Tuning a nanobody against caspase 8

The surface of caspase 8 covered by this nanobody was mostly helical, with exposed hydrophobic side chains among charged and polar ones and a few loop residues along its edge. None of the binders described here was made or tested, so all structures and outcomes are computed predictions.

The target sequence: MDFSRNLYDIGEQLDSEDLASLKFLSLDYIPQRKQEPIKDALMLFQRLQEKRMLEESNLSFLKELLFRINRLDLLITYLNTRKEEMERELQTPGRAQISAYSFSPP

The starting nanobody: EVQLVESGGRLVRTGGSLRLSCAASGSLSSIKFIGWFRQAPGKEREVVALINIEPDETWHADFVKGRFTISRDNAKNTVYLQMNSLKPEDTAVYYCAALLNGSTQDYWGQGTQVTVSS

This is the structural model for those sequences.
């Protein structure tokens, strides 16, 4: 419940420029031809869930996406995550990153 | 709108080095994200390396860490991919791609062919 509600609320706060940024940063997981029908953030989240990049037990990629598009407000409000926490996580070797190889499970 | 022109792709031997260039038609400061992607025959396009222009950060795919390095020259409005220790698996068309600030459309170059022979 809280997971699905948080995704819905986050999706409602993302505008068309945010969506374009998220789609660009997700190209490794969702090829350009498969992005054509994705019209809003909730559809994008569904595709990431199908790829196992977004689950209740694994929010790391979503957090990285929101951090890199500078939506720190959504990180704090819905994911209880501070900017400094993300800075530390993304500096750590082996953490999930925006790349094809970061698909490897930890 | 921006035009991206890649150059530098050619045939090289395994273990060789190559530097790709991506010239942008305007200032890099108007770009939000820019980077290198590649597509081998019959495969999906995949990210190689990306630059976030602000804040100034770079990241590389794990399969190229230690071998490839993305960089930029703001004065020349150009982004580079230095490719070392090349393997036959690196054979692909390499694309430069960017998302501009204030845009919902990404922009892609025509691609440059890199072929690595054994």
């Amino acid at each position: 419940m809280d997971f699905s509600r948080n995704l819905y609320d986050i999706g409602e706060q993302l505008d068309s420029e945010d969506l374009a940024s998220l789609k660009f940063l997700s190209l490794d997981y969702i090829p350009q031809r498969k992005q054509e029908p994705i019209k809003d953030a909730l559809m994008l989240f569904q595709r990431l869930q199908e790829k196992r990049m977004l689950e209740e037990s694994n929010l790391s990629f979503l957090k990285e996406l929101l951090f890199r598009i500078n939506r720190l407000d959504l990180l704090i409000t819905y994911l209880n995550t501070r900017k400094e926490e993300m800075e530390r996580e993304l500096q750590t070797p082996g953490r999930a990153q925006i790349s094809a190889y970061s698909f490897s499970p930890p | 709108e921006v035009q991206l022109v890649e150059s530098g792709g050619r045939l090289v031997r395994t273990g060789g080095s190559l530097r790709l260039s991506c010239a942008a038609s305007g200032s890099l400061s108007s770009i939000k994200f820019i980077g290198w992607f590649r597509q081998a025959p019959g495969k999906e396009r995949e990210v190689v390396a990306l630059i976030n222009i602000e804040p100034d950060e770079t990241w590389h795919a794990d399969f190229v860490k230690g071998r490839f390095t993305i960089s930029r020259d703001n004065a020349k409005n150009t982004v580079y991919l230095q490719m070392n220790s090349l393997k036959p698996e690196d054979t692909a068309v390499y694309y430069c791609a960017a998302l501009l600030n204030g845009s919902t459309q990404d922009y892609w170059g025509q691609g440059t062919q890199v072929t690595v022979s054994s």

Residues are numbered sequentially along each chain, without an antibody numbering scheme. In the starting model, the binder's Phe33, Phe37, Ala97, Leu99 and Asp106 gathered around target Phe24. Further out, binder Glu44 and Glu57 formed salt bridges with target Arg33 and Arg68, respectively. Each variant was built from and compared with the parent, meaning the best design up to that point.

The first variant changed glutamate 57 to aspartate in CDR2 and alanine 97 to aspartate in CDR3, and it ranked worse. It had no reliable bound structure, so any explanation rests on the parent's contacts. The shorter acid at 57 may have struggled to reach target Arg68, while Asp97 would have put a charge against the ring of target Phe24.

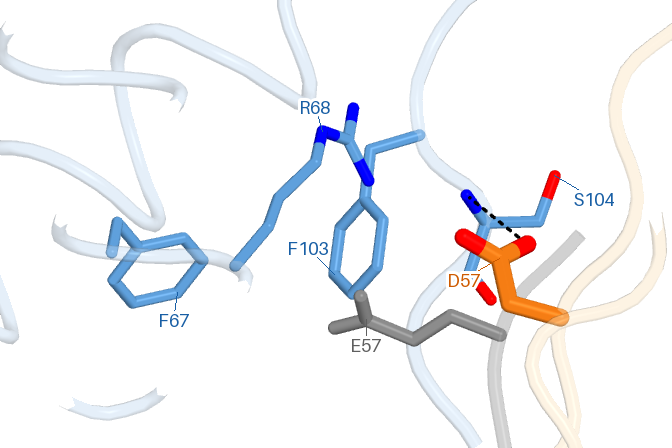
Glutamate 57 to aspartate near target Phe67 and Arg68, with the old side chain in gray, the new one in orange and target residues in blue. Only one of the repeated predictions is pictured each time, with dashes for its possible hydrogen bonds; the text counts only contacts that most of the models share.

Changing phenylalanine 33 to tyrosine in CDR1 and glutamate 54 to alanine in CDR2 made predicted binding weaker. Phe33 had rested against target Phe24 and Leu25, whereas Glu54 had no consistent partner. The variant could not be placed with confidence, but an added hydroxyl may have been a poor match for that oily patch.

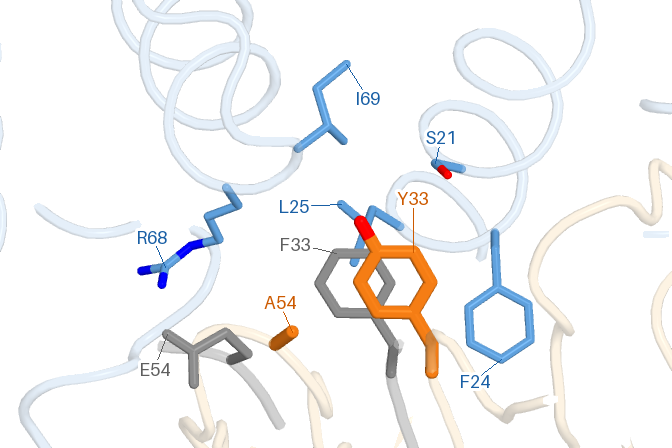
Phenylalanine 33 to tyrosine and glutamate 54 to alanine, with target Ser21, Phe24, Leu25, Arg68 and Ile69.

With glutamate 57 to tryptophan and glycine 102 to alanine, the modelled interaction got weaker. Tryptophan could not replace the salt bridge to target Arg68, and alanine may have restricted CDR3 where glycine had only grazed target Glu17. The binding geometry was uncertain, and either edit could have been responsible.

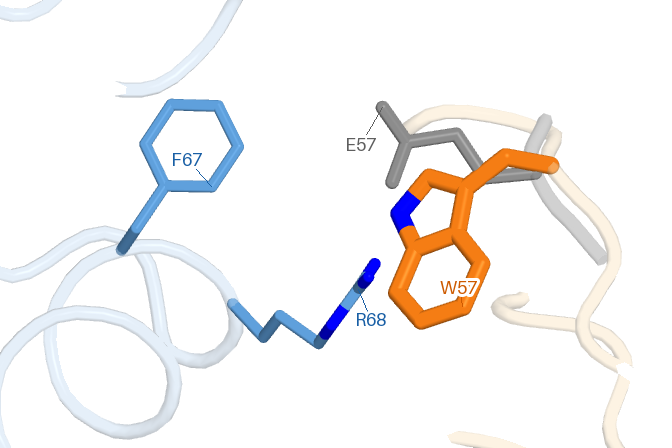
Glutamate 57 to tryptophan, overlaid on the parent's pose beside target Phe67 and Arg68.

Lysine 32 to tyrosine in CDR1, paired with threonine 104 to glutamine in CDR3, was expected to reduce affinity. Lys32 had hydrogen-bonded to target Ser21, and Thr104 had nestled against target Ser16, Glu17 and Ala20. No dependable pose emerged, though the larger replacements may have fitted badly so close to the helix.

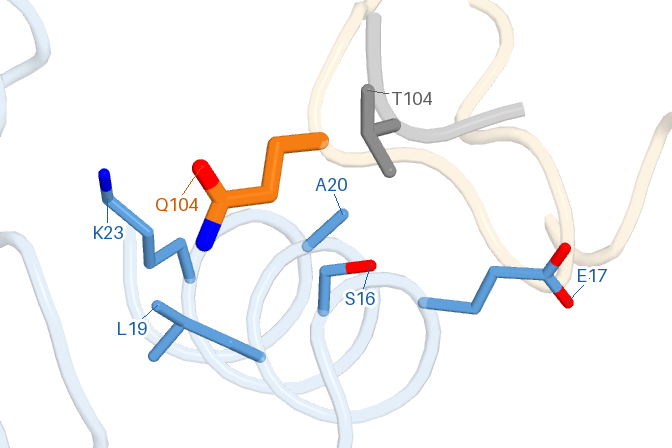
Threonine 104 to glutamine, overlaid on the parent's pose near target Ser16, Glu17 and Ala20.

The next variant combined alanine 98 to serine with aspartate 106 to phenylalanine, both in CDR3, and predicted binding was far stronger. Binder residue 98 only brushed target Phe24 in either form. Asp106 had leaned on Phe24 alone, but Phe106 reached target Lys23, Leu27 and Gln32 as well. An aromatic ring plausibly covered this surface better than a carboxylate, which is costly to remove from water.

Elsewhere, binder Phe33 gained contact with target Ser21, and binder Asn52 and Trp108 formed hydrogen bonds to the target's Arg68 backbone and Gln32, respectively. Binder Arg45 lost its hydrogen bond to Gln32, while binder Glu44 and Trp59 drew away from target Pro31 and Ile98. This variant became the parent, carrying both edits.

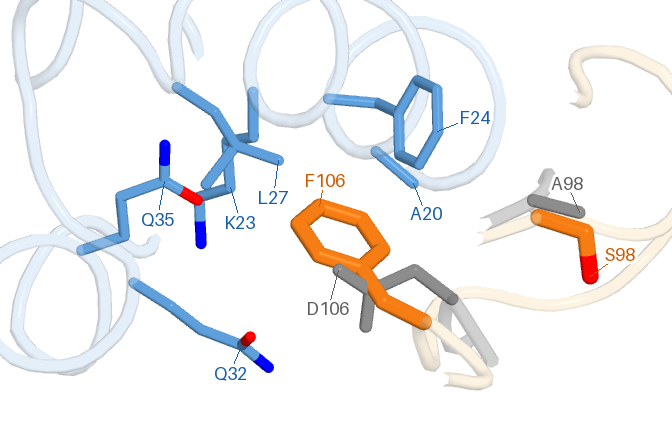
Aspartate 106 to phenylalanine and alanine 98 to serine, with target Lys23, Phe24, Leu27 and Gln32.

Threonine 58 to glycine in CDR2, together with leucine 99 to threonine in CDR3, ranked worse. Leu99 had spanned target Ala20, Ser21 and Phe24, and the smaller threonine kept only Phe24. Gly58 came faintly into contact with target Ser99, Tyr101 and Phe103, where Thr58 had no stable partner. The binder also shifted and lost the hydrogen bond from its Asn52, so those light new contacts probably did not repay the losses.

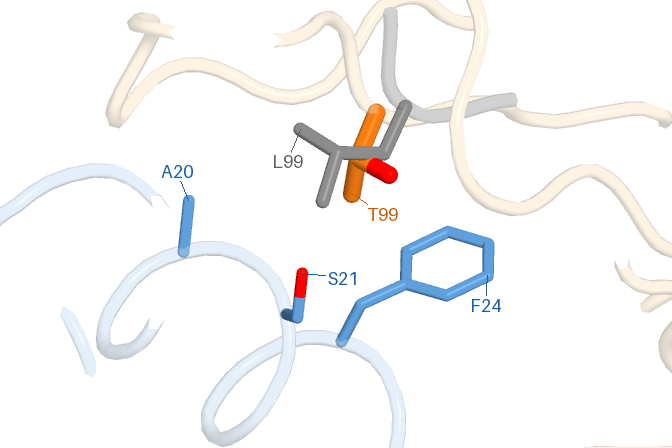
Leucine 99 to threonine beside target Ala20, Ser21 and Phe24.

The modelled interaction got far weaker with leucine 99 to arginine and phenylalanine 106 to valine. Both original side chains had covered target Phe24, and the variant had no trustworthy pose. Arginine would have brought charge into a largely nonpolar contact, and valine probably lacked the reach of the ring it replaced.

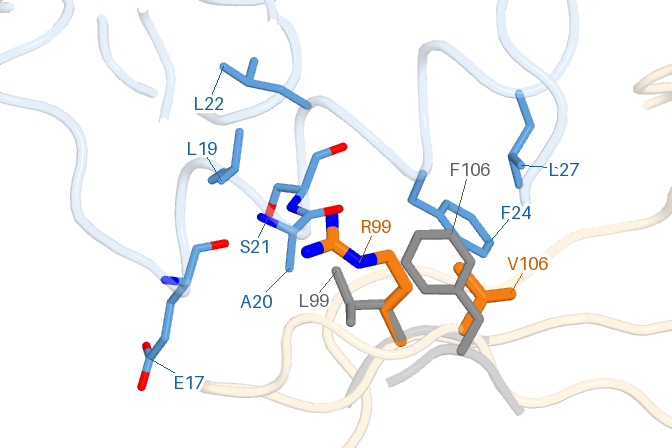
Leucine 99 to arginine and phenylalanine 106 to valine, overlaid on the parent's pose with target Ala20, Ser21, Phe24 and Leu27.

Proline 55 to leucine in CDR2, paired with serine 98 to alanine, was expected to enhance affinity. Pro55 had hardly reached target Asn70, whereas leucine settled against it as the pose shifted. Its longer side chain or freer backbone may have helped, although the two edits were not separated. Binder residue 98 stayed at the fringe of target Phe24, and its return to alanine suggested that serine had not been essential to the earlier gain. The new parent carried Leu55 and Phe106.

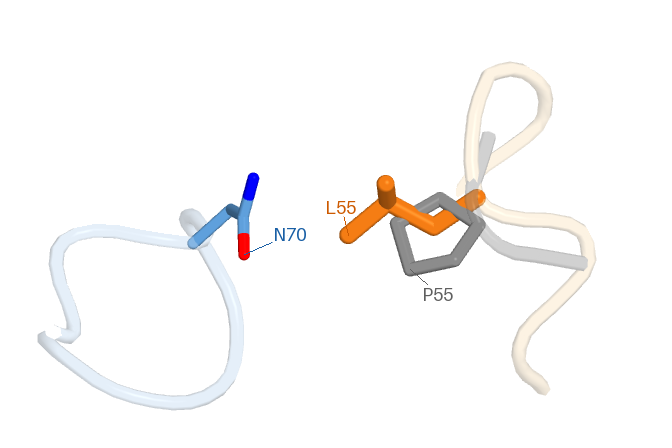
Proline 55 to leucine beside target Asn70.

On its own, phenylalanine 106 to asparagine made predicted binding weaker. Asparagine kept the contact with target Phe24 but gave up Lys23, Leu27 and Gln32, leaving the same footprint as the original aspartate. Since asparagine is neutral, the result suggested that phenylalanine contributed through its broad nonpolar surface, beyond simply removing a charge.

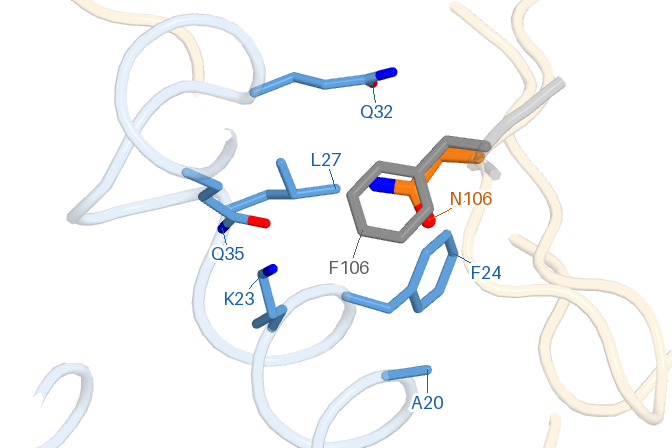
Phenylalanine 106 to asparagine, with target Lys23, Phe24, Leu27 and Gln32.

A variant with phenylalanine 33 to isoleucine and phenylalanine 106 to methionine ranked far worse. In the parent, Phe33 lay against target Ser21, Phe24, Leu25 and Ile69, while Phe106 covered the patch around target Leu27. The new contacts could not be assigned reliably. Both replacements were hydrophobic, which hinted that ring shape or size mattered at one or both sites.

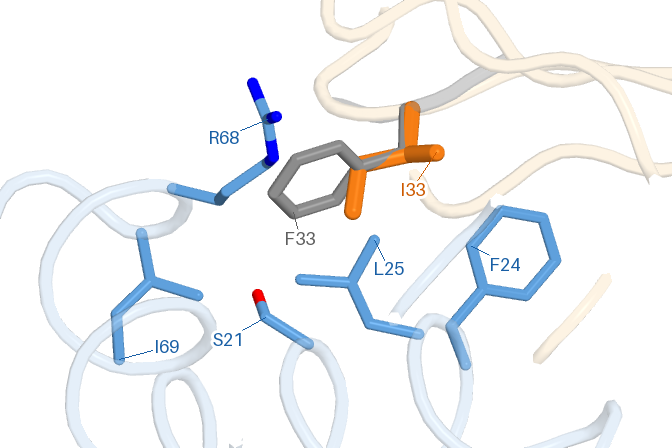
Phenylalanine 33 to isoleucine, with target Ser21, Phe24, Leu25 and Ile69.

The single edit of lysine 32 to aspartate was expected to reduce affinity sharply. No convincing bound arrangement remained. Aspartate was probably unable to reproduce the long lysine's hydrogen bond to target Ser21, and its negative charge may also have been repelled by nearby target Glu17.

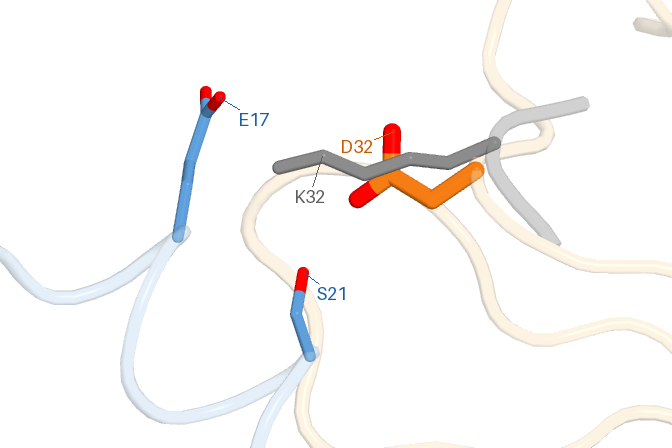
Lysine 32 to aspartate, overlaid on the parent's pose near target Glu17 and Ser21.

When lysine 32 to histidine came with alanine 98 to isoleucine, predicted binding was far weaker. The pose shifted, and the hydrogen bond to target Ser21 gave way to a glancing contact, again consistent with a need for lysine's reach. The binder's Ile98 touched target Phe24 as lightly as alanine had, though its bulk could have disturbed the nanobody's own packing.

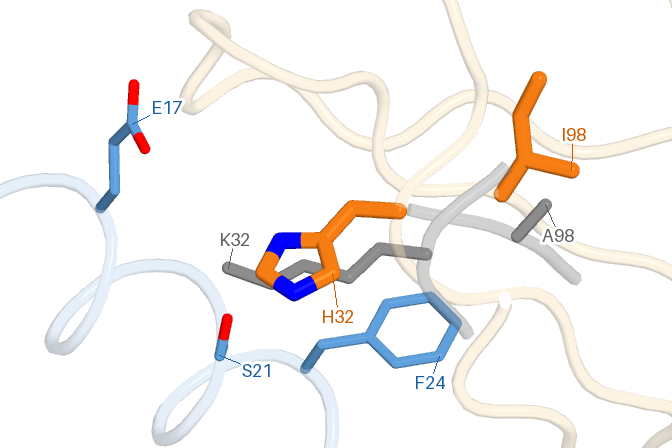
Lysine 32 to histidine and alanine 98 to isoleucine, with target Glu17, Ser21 and Phe24.

Asparagine 52 to tryptophan in CDR2, along with phenylalanine 106 to leucine, made the modelled interaction much weaker. The resulting pose was too uncertain to interpret. Tryptophan may have been too large where Asn52 had hydrogen-bonded to the backbone of target Arg68, and leucine offered no flat ring to lay across target Phe24 and its neighbours.

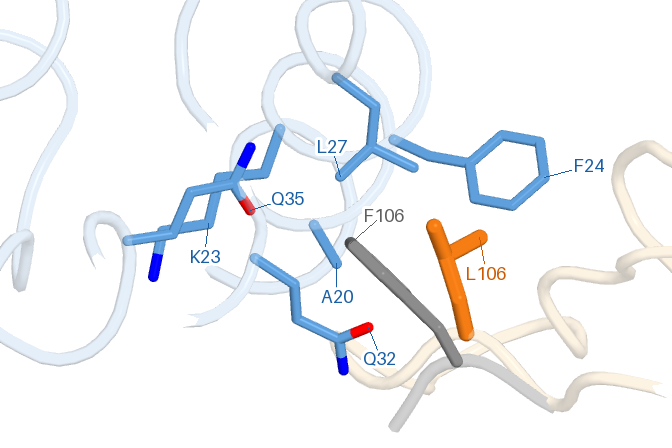
Phenylalanine 106 to leucine, overlaid on the parent's pose with target Lys23, Phe24, Leu27 and Gln32.

Changing phenylalanine 33 to arginine and leucine 99 to valine gave a variant that ranked far worse. Both parent residues had pressed against target Ser21 and Phe24, and their replacements could not be located with confidence. A charge beside target Leu25 and Ile69 was a likely liability, as was a shorter side chain facing target Ala20.

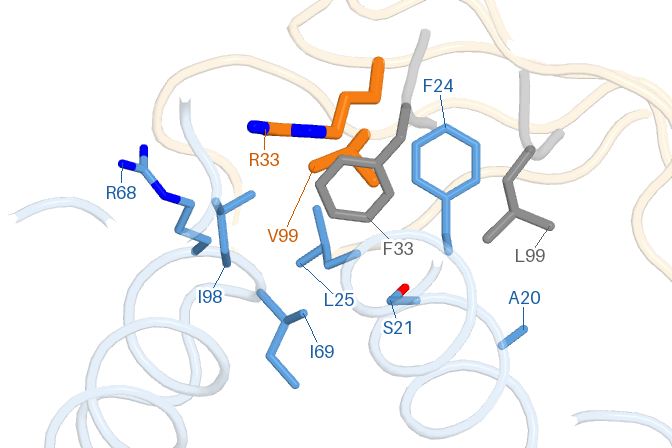
Phenylalanine 33 to arginine and leucine 99 to valine, with target Ala20, Ser21, Phe24, Leu25 and Ile69.

With isoleucine 34 to alanine in CDR1 as the only edit, the modelled interaction got stronger. Ile34 had made no lasting contact with the target, and Ala34 merely skimmed target Phe24, so direct contacts did not explain the gain. The pose shifted, perhaps because a smaller side chain let the loop settle differently. Ala34 joined Leu55 and Phe106 in the parent.

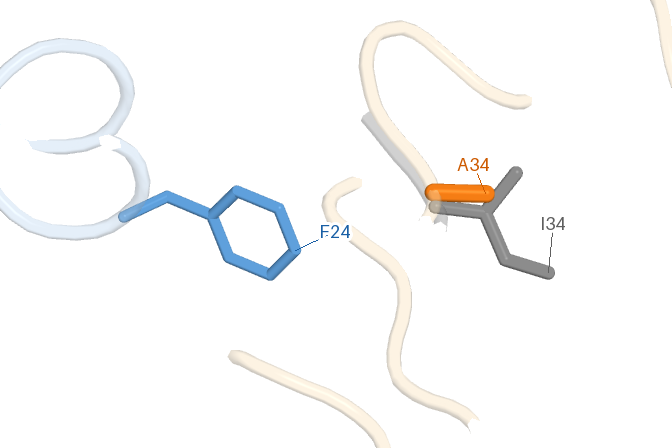
Isoleucine 34 to alanine near target Phe24.

Phenylalanine 33 to valine, combined with threonine 104 to tryptophan, was expected to reduce affinity greatly. The nanobody took up a different pose altogether. Val33 met target Phe67 and Leu72 instead of the Phe24 patch, and binder residue 104 left target Ser16 and Ala20 for Ser60, Lys63, Glu64, Phe67 and Leu75. Losing one ring and adding bulk elsewhere may have spoiled the original fit, and the new contacts did not appear to compensate.

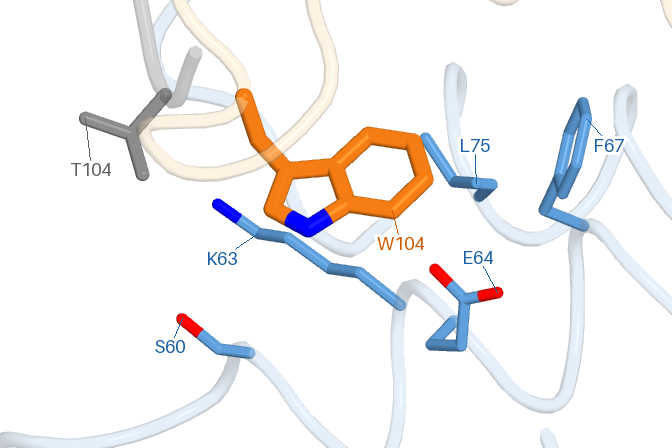
Threonine 104 to tryptophan, with the parent overlaid on the variant's pose near target Ser60, Lys63, Glu64, Phe67 and Leu75.

After alanine 34 to valine and glutamate 57 to isoleucine, predicted binding was far weaker. The contacts offered little explanation. Binder residue 34 still skimmed target Phe24, and binder Leu50 even gained contact with target Leu25. Glu57 no longer formed its salt bridge in this parent and, like isoleucine, only grazed target Phe67 and Arg68. Restoring a branched side chain at 34 may have undone alanine's benefit, or the acid at 57 may still have helped at a distance.

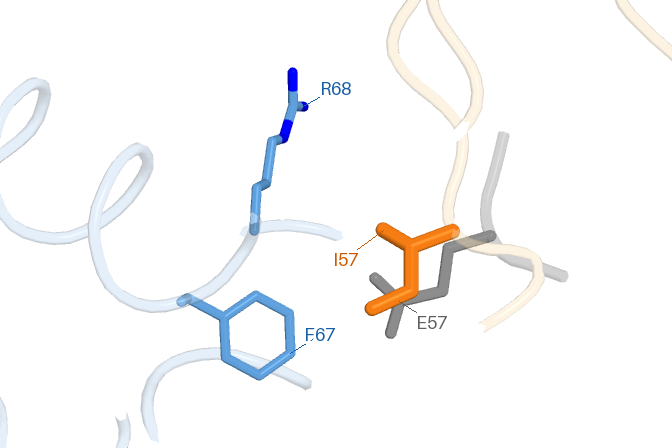
Glutamate 57 to isoleucine beside target Phe67 and Arg68.

The best design overall therefore carried isoleucine 34 to alanine, proline 55 to leucine and aspartate 106 to phenylalanine. It ranked far better than the starting nanobody, and its interface was predicted with confidence.

Its sequence: EVQLVESGGRLVRTGGSLRLSCAASGSLSSIKFAGWFRQAPGKEREVVALINIELDETWHADFVKGRFTISRDNAKNTVYLQMNSLKPEDTAVYYCAALLNGSTQFYWGQGTQVTVSS

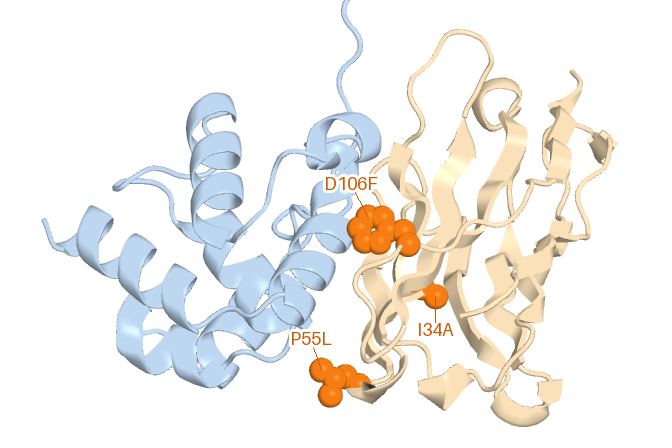
The whole final complex, with the target in pale blue, the binder in pale orange and the side chains that differ from the start as orange spheres.

The predictions favored a binder that surrounded target Phe24 and its neighbours Leu25 and Leu27 with well-fitted nonpolar side chains. On the nanobody, that meant phenylalanine at 33 and 106, leucine at 99 and alanine at 97, supported by framework Phe37 and Trp108 and by Trp59 in CDR2. Around that core, they favored Lys32 reaching target Ser21 and Asn52 meeting the backbone of target Arg68, along with a compact Thr104, a small side chain at 34 and Leu55 against target Asn70.

The evidence was cleanest at binder positions 32, 34 and 106, where edits were tried alone, while the other preferences came from paired edits or modelled contacts. Within those limits, the predictions argued against putting charged or polar groups into the hydrophobic patch, trading its aromatic rings for aliphatic side chains, reversing the charge at 32, and adding bulk at 34, 52, 98 or 104.